The starting design is a nanobody that sits against Ferredoxin III from Alphaproteobacteria, mainly through its CDR2 loop.

Target sequence: MSSFKTRDGTDYTPLYLTDINGATCIGCGRCFKVCPQSVMTLYGVDEAGEVLGIVTEDDDDDFDGELNRKIMKVEHPGACIGCNACARVCPKNCQTHVPAGELAA

Starting nanobody: EVQLVESGGRLVRTGGSLRLSCAASGDTDHIDDIGWFRQAPGKEREVVAEIFFLLNTTWHADFVKGRFTISRDNAKNTVYLQMNSLKPEDTAVYYCAALDGHYQYYYYNHWGQGTQVTVSS

Folding the sequences together gives this model.
């Protein structure tokens, strides 16, 4: 396992976002707001959980009345810098992070 | 500084309804979320419902789903908790709390003084 260091030399292990549990996600947007790297995308889903399309915070599209709820998905996992900020702000603990060195290439 | 004032708590009979209000004042520009919490005597404080301002998302604890509804009025900086089908076990002091994202995102960092709700048999 590689080690990374803070500016003063303390060991640090990046924690990379790999998954968001759509069943527990409430679509609050906290994780999206704090992510510096555009790792995640907000999607609308129907009553069966099928993806309808991308939603932005200014978007009031109801997908012809099919929109049931909004969920956050991992879209660009390779952009993640491992800061773990999204896990710290998630109110429903729906995110999975994997330490650096444990992530398969 | 943010200040939160709860109002509307009173004695009601089982099956009755109440609406609680949480008025926010002061430096409210950075409030990201408001939640309603409750604490009954001898019990730990528990989250009842939350409203997340970024996407206007609401969440309700399972023990109040179908009975309580959180909402807000942006024009008045007020968040409400509509409480229907009240039960004696809903008796508690109810608090509103705000997450001011200017400081941190881990804890609700502004709290009201609470309003008493009592549900009689």
């Amino acid at each position: 396992m590689s080690s990374f260091k803070t500016r003063d030399g303390t060991d640090y292990t990046p924690l990379y976002l790999t998954d968001i549990n759509g069943a527990t996600c409430i679509g609050c947007g906290r994780c999206f707001k704090v992510c510096p790297q555009s790792v995640m995308t907000l999607y609308g889903v129907d009553e069966a959980g099928e993806v309808l399309g991308i939603v932005t915070e200014d978007d009031d599209d109801d997908f012809d009345g099919e929109l049931n709820r909004k969920i956050m998905k991992v879209e660009h996992p390779g952009a993640c810098i491992g800061c773990n900020a999204c896990a710290r702000v998630c109110p429903k603990n729906c995110q999975t992070h994997v330490p650096a060195g444990e992530l398969a290439a | 500084e943010v200040q939160l004032v709860e109002s509307g708590g009173r004695l009601v009979r089982t099956g009755g309804s109440l609406r609680l209000s949480c008025a926010a004042s002061g430096d409210t520009d950075h409030i990201d979320d408001i939640g309603w919490f409750r604490q009954a005597p001898g019990k730990e404080r528990e989250v009842v419902a939350e409203i997340f301002f970024l996407l206007n998302t609401t969440w309700h604890a399972d023990f109040v789903k179908g009975r309580f509804t959180i909402s807000r009025d942006n024009a008045k900086n007020t968040v409400y908790l509509q409480m229907n089908s009240l039960k004696p076990e809903d008796t508690a002091v109810y608090y509103c709390a705000a997450l001011d994202g200017h400081y941190q995102y881990y804890y609700y960092n502004h709290w009201g003084q609470g309003t008493q709700v009592t549900v009689s048999s």

All structures and shifts in binding described here come from computation, not experiment. Residues are numbered sequentially along each chain, not by an antibody scheme.

The binder's Phe52, Leu54, Leu55, Thr57 and Trp59 gather around a target loop running from Ile26 to Gly29. Salt bridges flank this patch: binder Asp32 pairs with target Lys33, Asp33 with Arg30, and Glu50 with Lys92. Each variant is compared with its parent, the best design so far.

Changing Thr57 to Lys in CDR2 is predicted to diminish binding. Threonine lies against target Ile26, Gly27 and Cys28 and hydrogen bonds to the Gly27 backbone. The variant cannot be placed reliably, but a long lysine probably cannot reproduce that close fit.

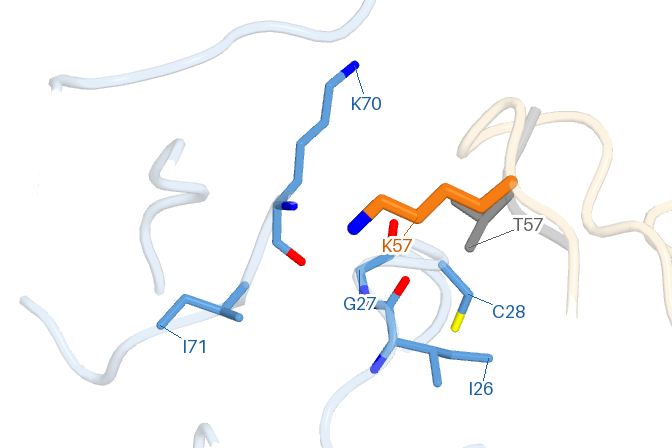
Thr57 to Lys, overlaid on the parent's pose, with the old side chain gray, the new one orange, and target residues including Ile26, Gly27 and Cys28 blue. These views use one predicted model apiece and draw its polar contacts as dashes; the text follows the consensus of the predictions, so the two can differ.

With Phe52 to Leu, also in CDR2, predicted affinity decreases. The phenylalanine ring touches target Ile26, Cys28, Arg30 and Pro91. Leucine may be too small to span them, although the variant's position is too uncertain to tell.

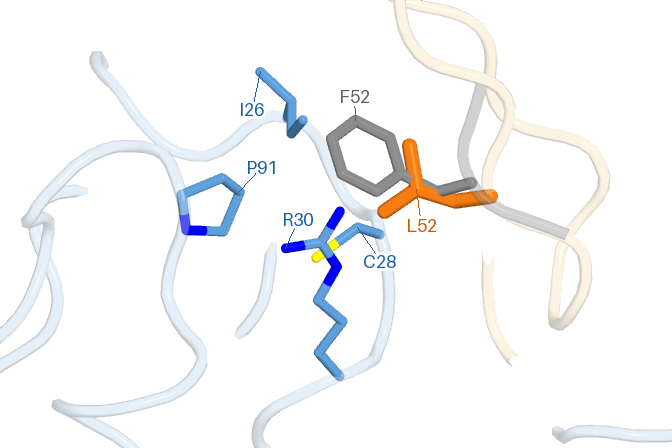
Phe52 to Leu, with target Ile26, Cys28, Arg30 and Pro91.

Trp59 to Asp in CDR2 is predicted to boost binding, and this variant becomes the parent. Like tryptophan, aspartate rests against target Ile26 and Lys92, but it also forms a salt bridge with the lysine. Binder Glu50 loses its own bridge to Lys92, so the gain may reflect a better-placed charge partner.

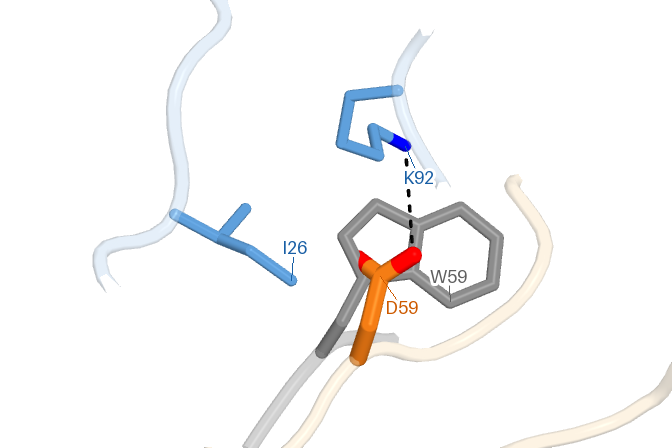
Trp59 to Asp, beside target Ile26 and Lys92.

In CDR3, Tyr108 to Phe leaves predicted affinity about the same and is not kept. Tyrosine only grazes target Arg30, and phenylalanine makes no lasting contact, though binder Tyr106 now meets Arg30. The hydroxyl seems to matter little.

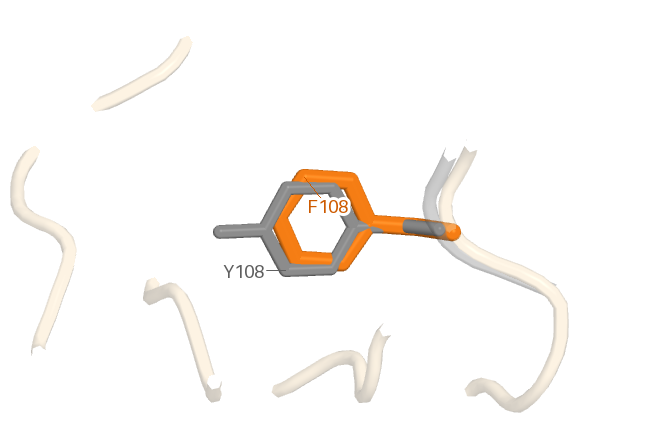
Tyr108 to Phe, with the parent overlaid on the new pose and no target residue close enough to draw.

Predicted affinity is lower when Asp59 changes to Gln. The neutral amide still touches target Ile26 but gives up both packing and the salt bridge with Lys92. CDR3 contacts also shift around target Val34, Arg88 and Val89, but the missing charge is the simplest explanation.

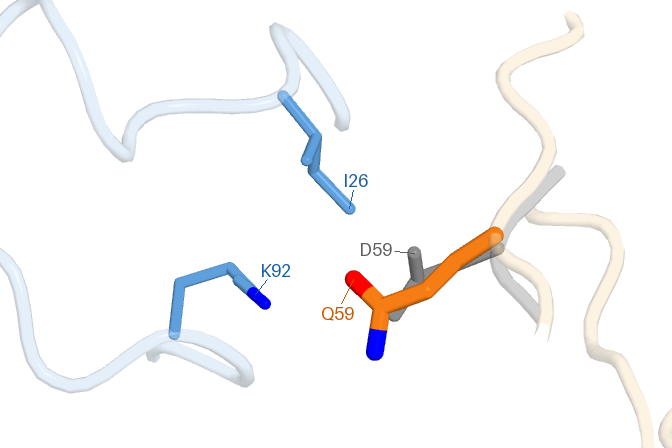
Asp59 to Gln, with target Ile26 and Lys92.

Asp33 to Phe in CDR1 sharply decreases predicted affinity. The parent's aspartate forms a salt bridge with target Arg30, which a bulky, uncharged ring cannot do. That loss is a likely cause, though no dependable structure emerges for the variant.

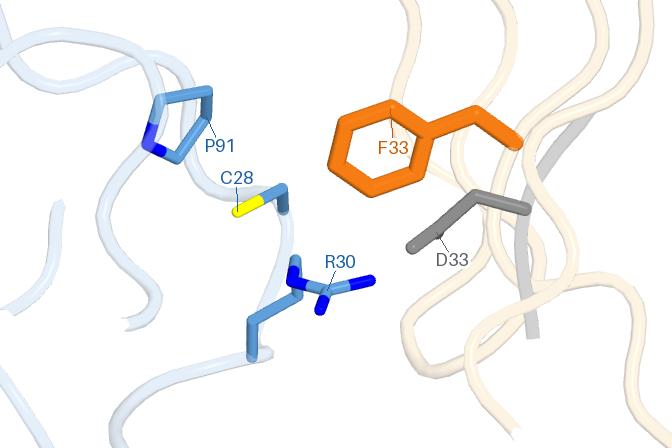
Asp33 to Phe, near target Cys28, Arg30 and Pro91.

Changing Leu99 to Lys in CDR3 lowers predicted affinity. Leucine just brushes target Arg30, so lysine would bring a positive charge close to another. Repulsion is plausible, but the modelled complex is too uncertain to show it.

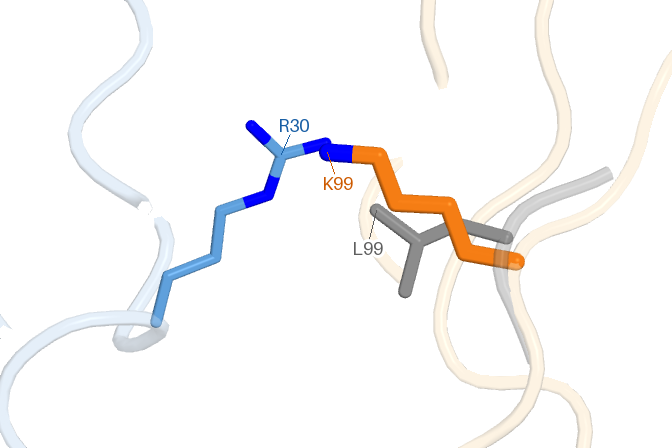
Leu99 to Lys, beside target Arg30.

Back in CDR2, Leu54 to Asp is predicted to diminish binding. Leucine lies against target Gly29 and Lys33. An acid might seem a good partner for that lysine, but the variant finds no clear placement, suggesting that nonpolar packing matters more here.

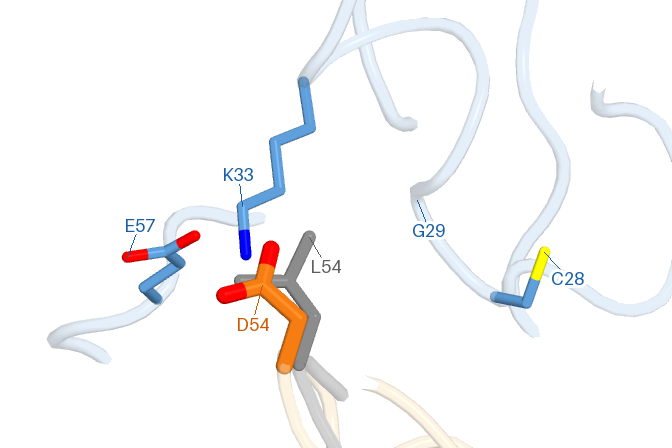
Leu54 to Asp, with target Cys28, Gly29, Lys33 and Glu57.

At the same position, Leu54 to His makes predicted affinity much lower. Its contacts cannot be assigned with confidence. Histidine is flat and polar, and like aspartate it may be a poor substitute for leucine against target Gly29 and the hydrocarbon stem of Lys33.

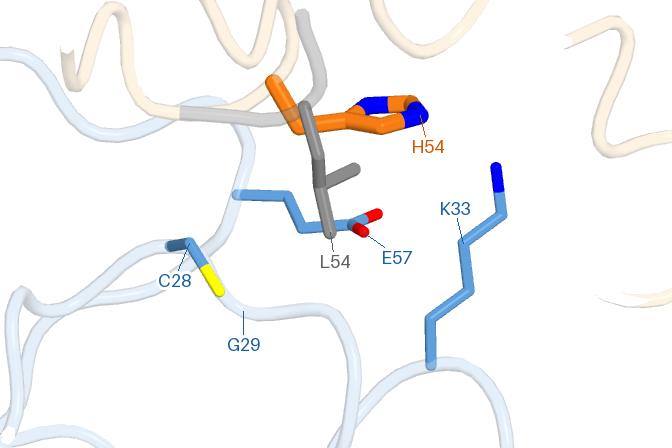
Leu54 to His, with target Cys28, Gly29, Lys33 and Glu57.

Predicted affinity decreases with Glu50 to Asn in CDR2. In this parent, glutamate no longer bridges to target Lys92 and only skims Arg30, and the variant gives no trustworthy structure. The contacts do not explain the result, though negative charge near these basic residues may help.

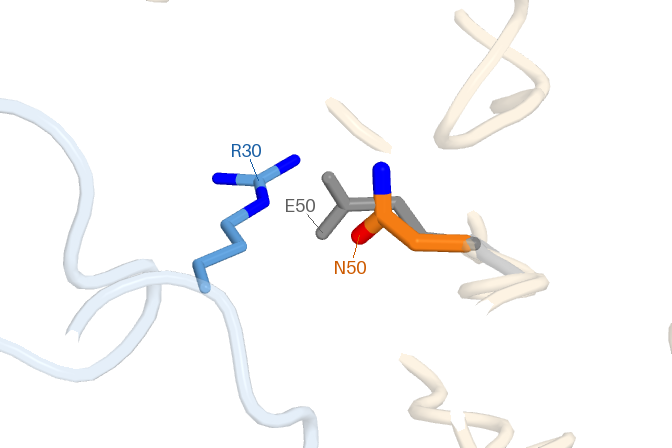
Glu50 to Asn, near target Arg30.

With Asp32 to Pro in CDR1, predicted affinity increases greatly, making this the new parent. The salt bridge to target Lys33 disappears, and proline makes no stable contact of its own. Elsewhere, binder Tyr103 settles against target Arg30 and Lys33, and binder Leu54 reaches target Glu57. Proline restricts the backbone, so it may act indirectly by shaping the binding loops.

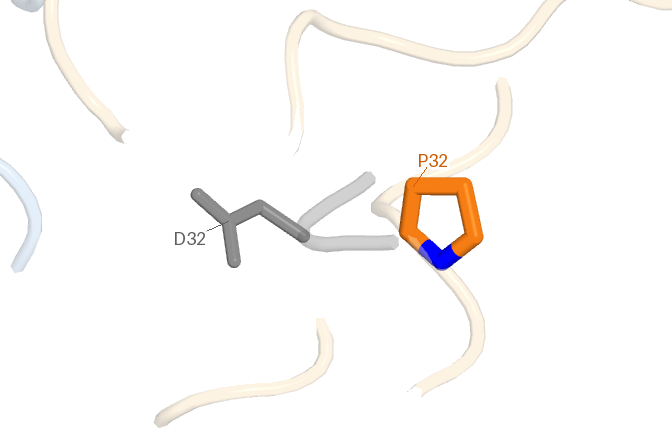
Asp32 to Pro, with the parent overlaid on the new pose and no target residue near enough to show.

Tyr105 to Glu in CDR3 is predicted to diminish binding severely. Tyrosine leans on target Arg88 and makes a backbone hydrogen bond to Arg30, whereas glutamate holds neither, despite its complementary charge. The recently gained contacts of binder Tyr103 and Leu54 also vanish, suggesting that the ring supports the wider interface.

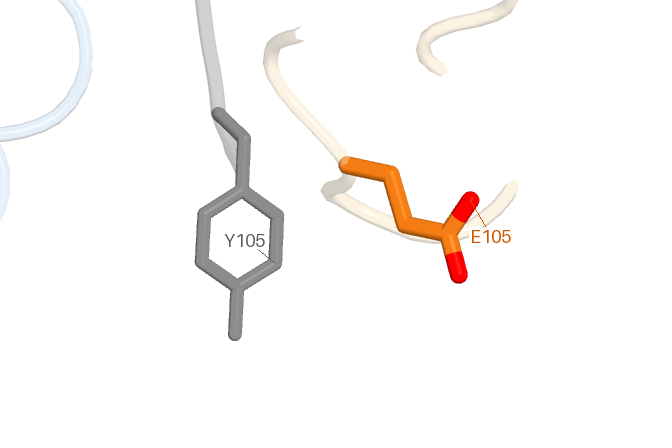
Tyr105 to Glu, with the parent overlaid on the new pose and no target residue within drawing range.

Returning Asp59 to Trp makes little difference to predicted affinity, so aspartate stays. Tryptophan covers target Ile26 and Lys92, binder Glu50 takes back the salt bridge to Lys92, and binder Leu54 loses touch with target Glu57. Aspartate's earlier advantage seems to depend on context, since it fades with Pro32 present.

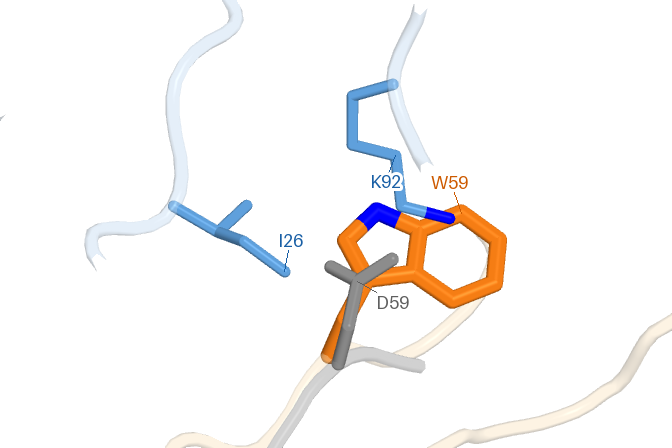
Asp59 to Trp, beside target Ile26 and Lys92.

Predicted affinity is far lower for Leu55 to His in CDR2. Leucine nestles among target Cys28, Gly29, Leu42 and Glu57. The variant has no well-defined placement, and a rigid polar ring probably suits this partly nonpolar spot poorly.

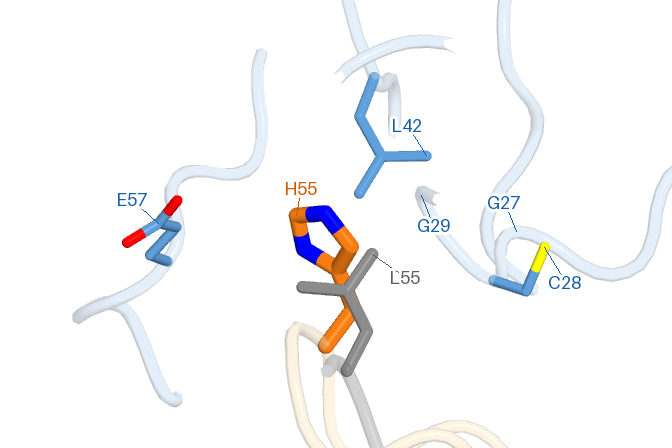
Leu55 to His, among target Gly27, Cys28, Gly29, Leu42 and Glu57.

Changing Leu55 to Lys also decreases predicted affinity steeply. Lysine could in principle pair with target Glu57, but no convincing complex emerges. As with histidine, the likely cost is losing leucine's nonpolar fit against target Cys28, Gly29 and Leu42.

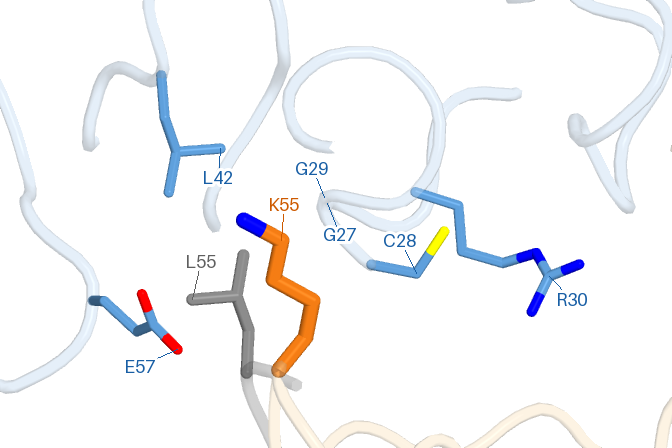
Leu55 to Lys, overlaid on the parent's pose, with target residues including Cys28, Gly29, Leu42 and Glu57.

Leu99 to Asp in CDR3 is predicted to boost binding and is carried forward. Where leucine hardly reached target Arg30, aspartate forms a salt bridge, although binder Leu54 loses its contact with target Glu57. Together with the lysine variant, this suggests that the position rewards a charge opposite to the arginine's.

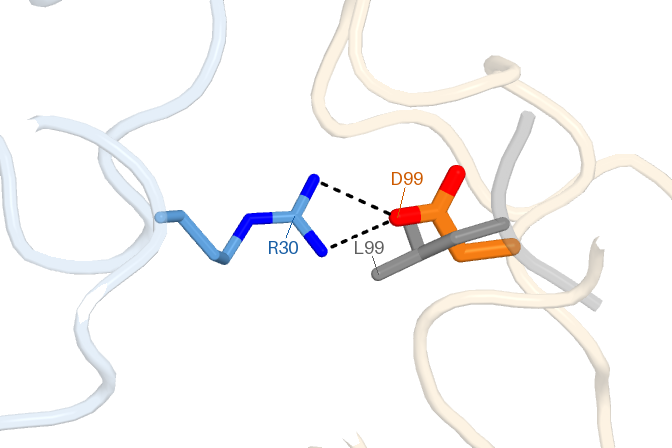
Leu99 to Asp, beside target Arg30.

From this parent, Asp99 to Tyr gives much lower predicted affinity. Tyrosine rests on target Arg30 but cannot keep the salt bridge. Binder Phe52 and Tyr105 also lose their contacts with Arg30, and binder Tyr103 parts from target Lys33. The large ring may crowd its neighbors as well as removing a useful charge.

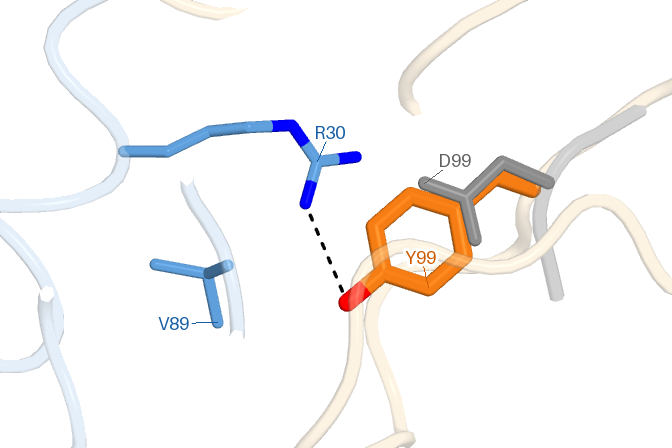
Asp99 to Tyr, with target Arg30 and Val89.

Phe52 to Leu, now made in the current parent, is predicted to diminish binding strongly. Again the variant's position is unresolved. A loss in both backgrounds suggests that the broad ring is needed to link target Ile26, Cys28, Arg30 and Pro91.

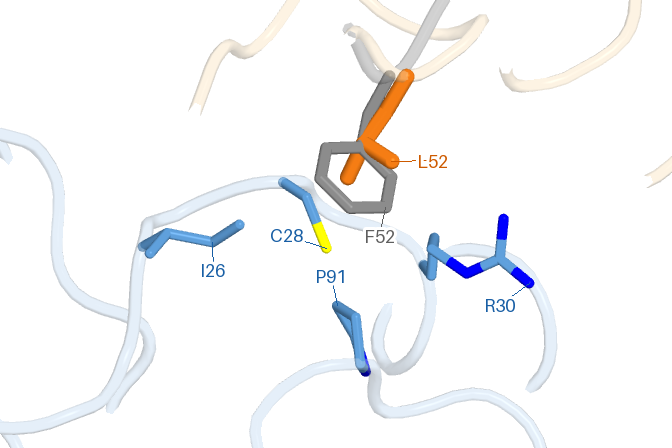
Phe52 to Leu, overlaid on the parent's pose, with target Ile26, Cys28, Arg30 and Pro91.

The best design overall combines Asp32 to Pro, Trp59 to Asp and Leu99 to Asp. Its predicted affinity is far higher than the starting design's, and its interface is modelled with moderate confidence.

Final nanobody: EVQLVESGGRLVRTGGSLRLSCAASGDTDHIPDIGWFRQAPGKEREVVAEIFFLLNTTDHADFVKGRFTISRDNAKNTVYLQMNSLKPEDTAVYYCAADDGHYQYYYYNHWGQGTQVTVSS

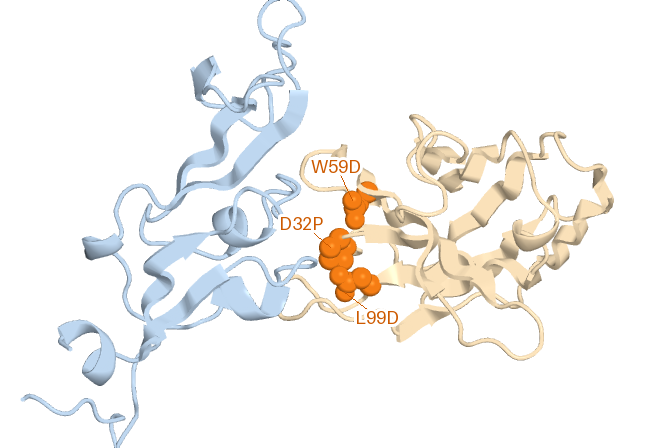
The whole final complex, with the target pale blue, the binder pale orange, and side chains that differ from the start as orange spheres.

Against this target, the predictions favor a snug, largely nonpolar CDR2 over the loop from Ile26 to Gly29. On the binder, that means an aromatic ring at 52, leucines at 54 and 55, and a threonine at 57 to hydrogen bond with the target backbone. Around this core they favor acids, with binder Asp33 and Asp99 facing target Arg30, and Asp59 or Glu50 pairing with target Lys92. Glu50 appears worth keeping even without that bridge.

In the binder's CDR3, Tyr103, Tyr105 and Tyr106 extend the modelled interface across target Arg30, Lys33, Arg88, Val89 and Pro91. Proline is favored at binder position 32, apparently for its indirect effect, and with it present, tryptophan serves about as well as aspartate at 59. The changes to avoid are polar or charged replacements for the CDR2 leucines, leucine at 52, lysine at 57 or 99, and aromatic rings in place of the acids beside target Arg30. Nor is a nearby positive charge reason enough to add an acid: at binder positions 54 and 105, the predictions prefer the side chain that already packs there.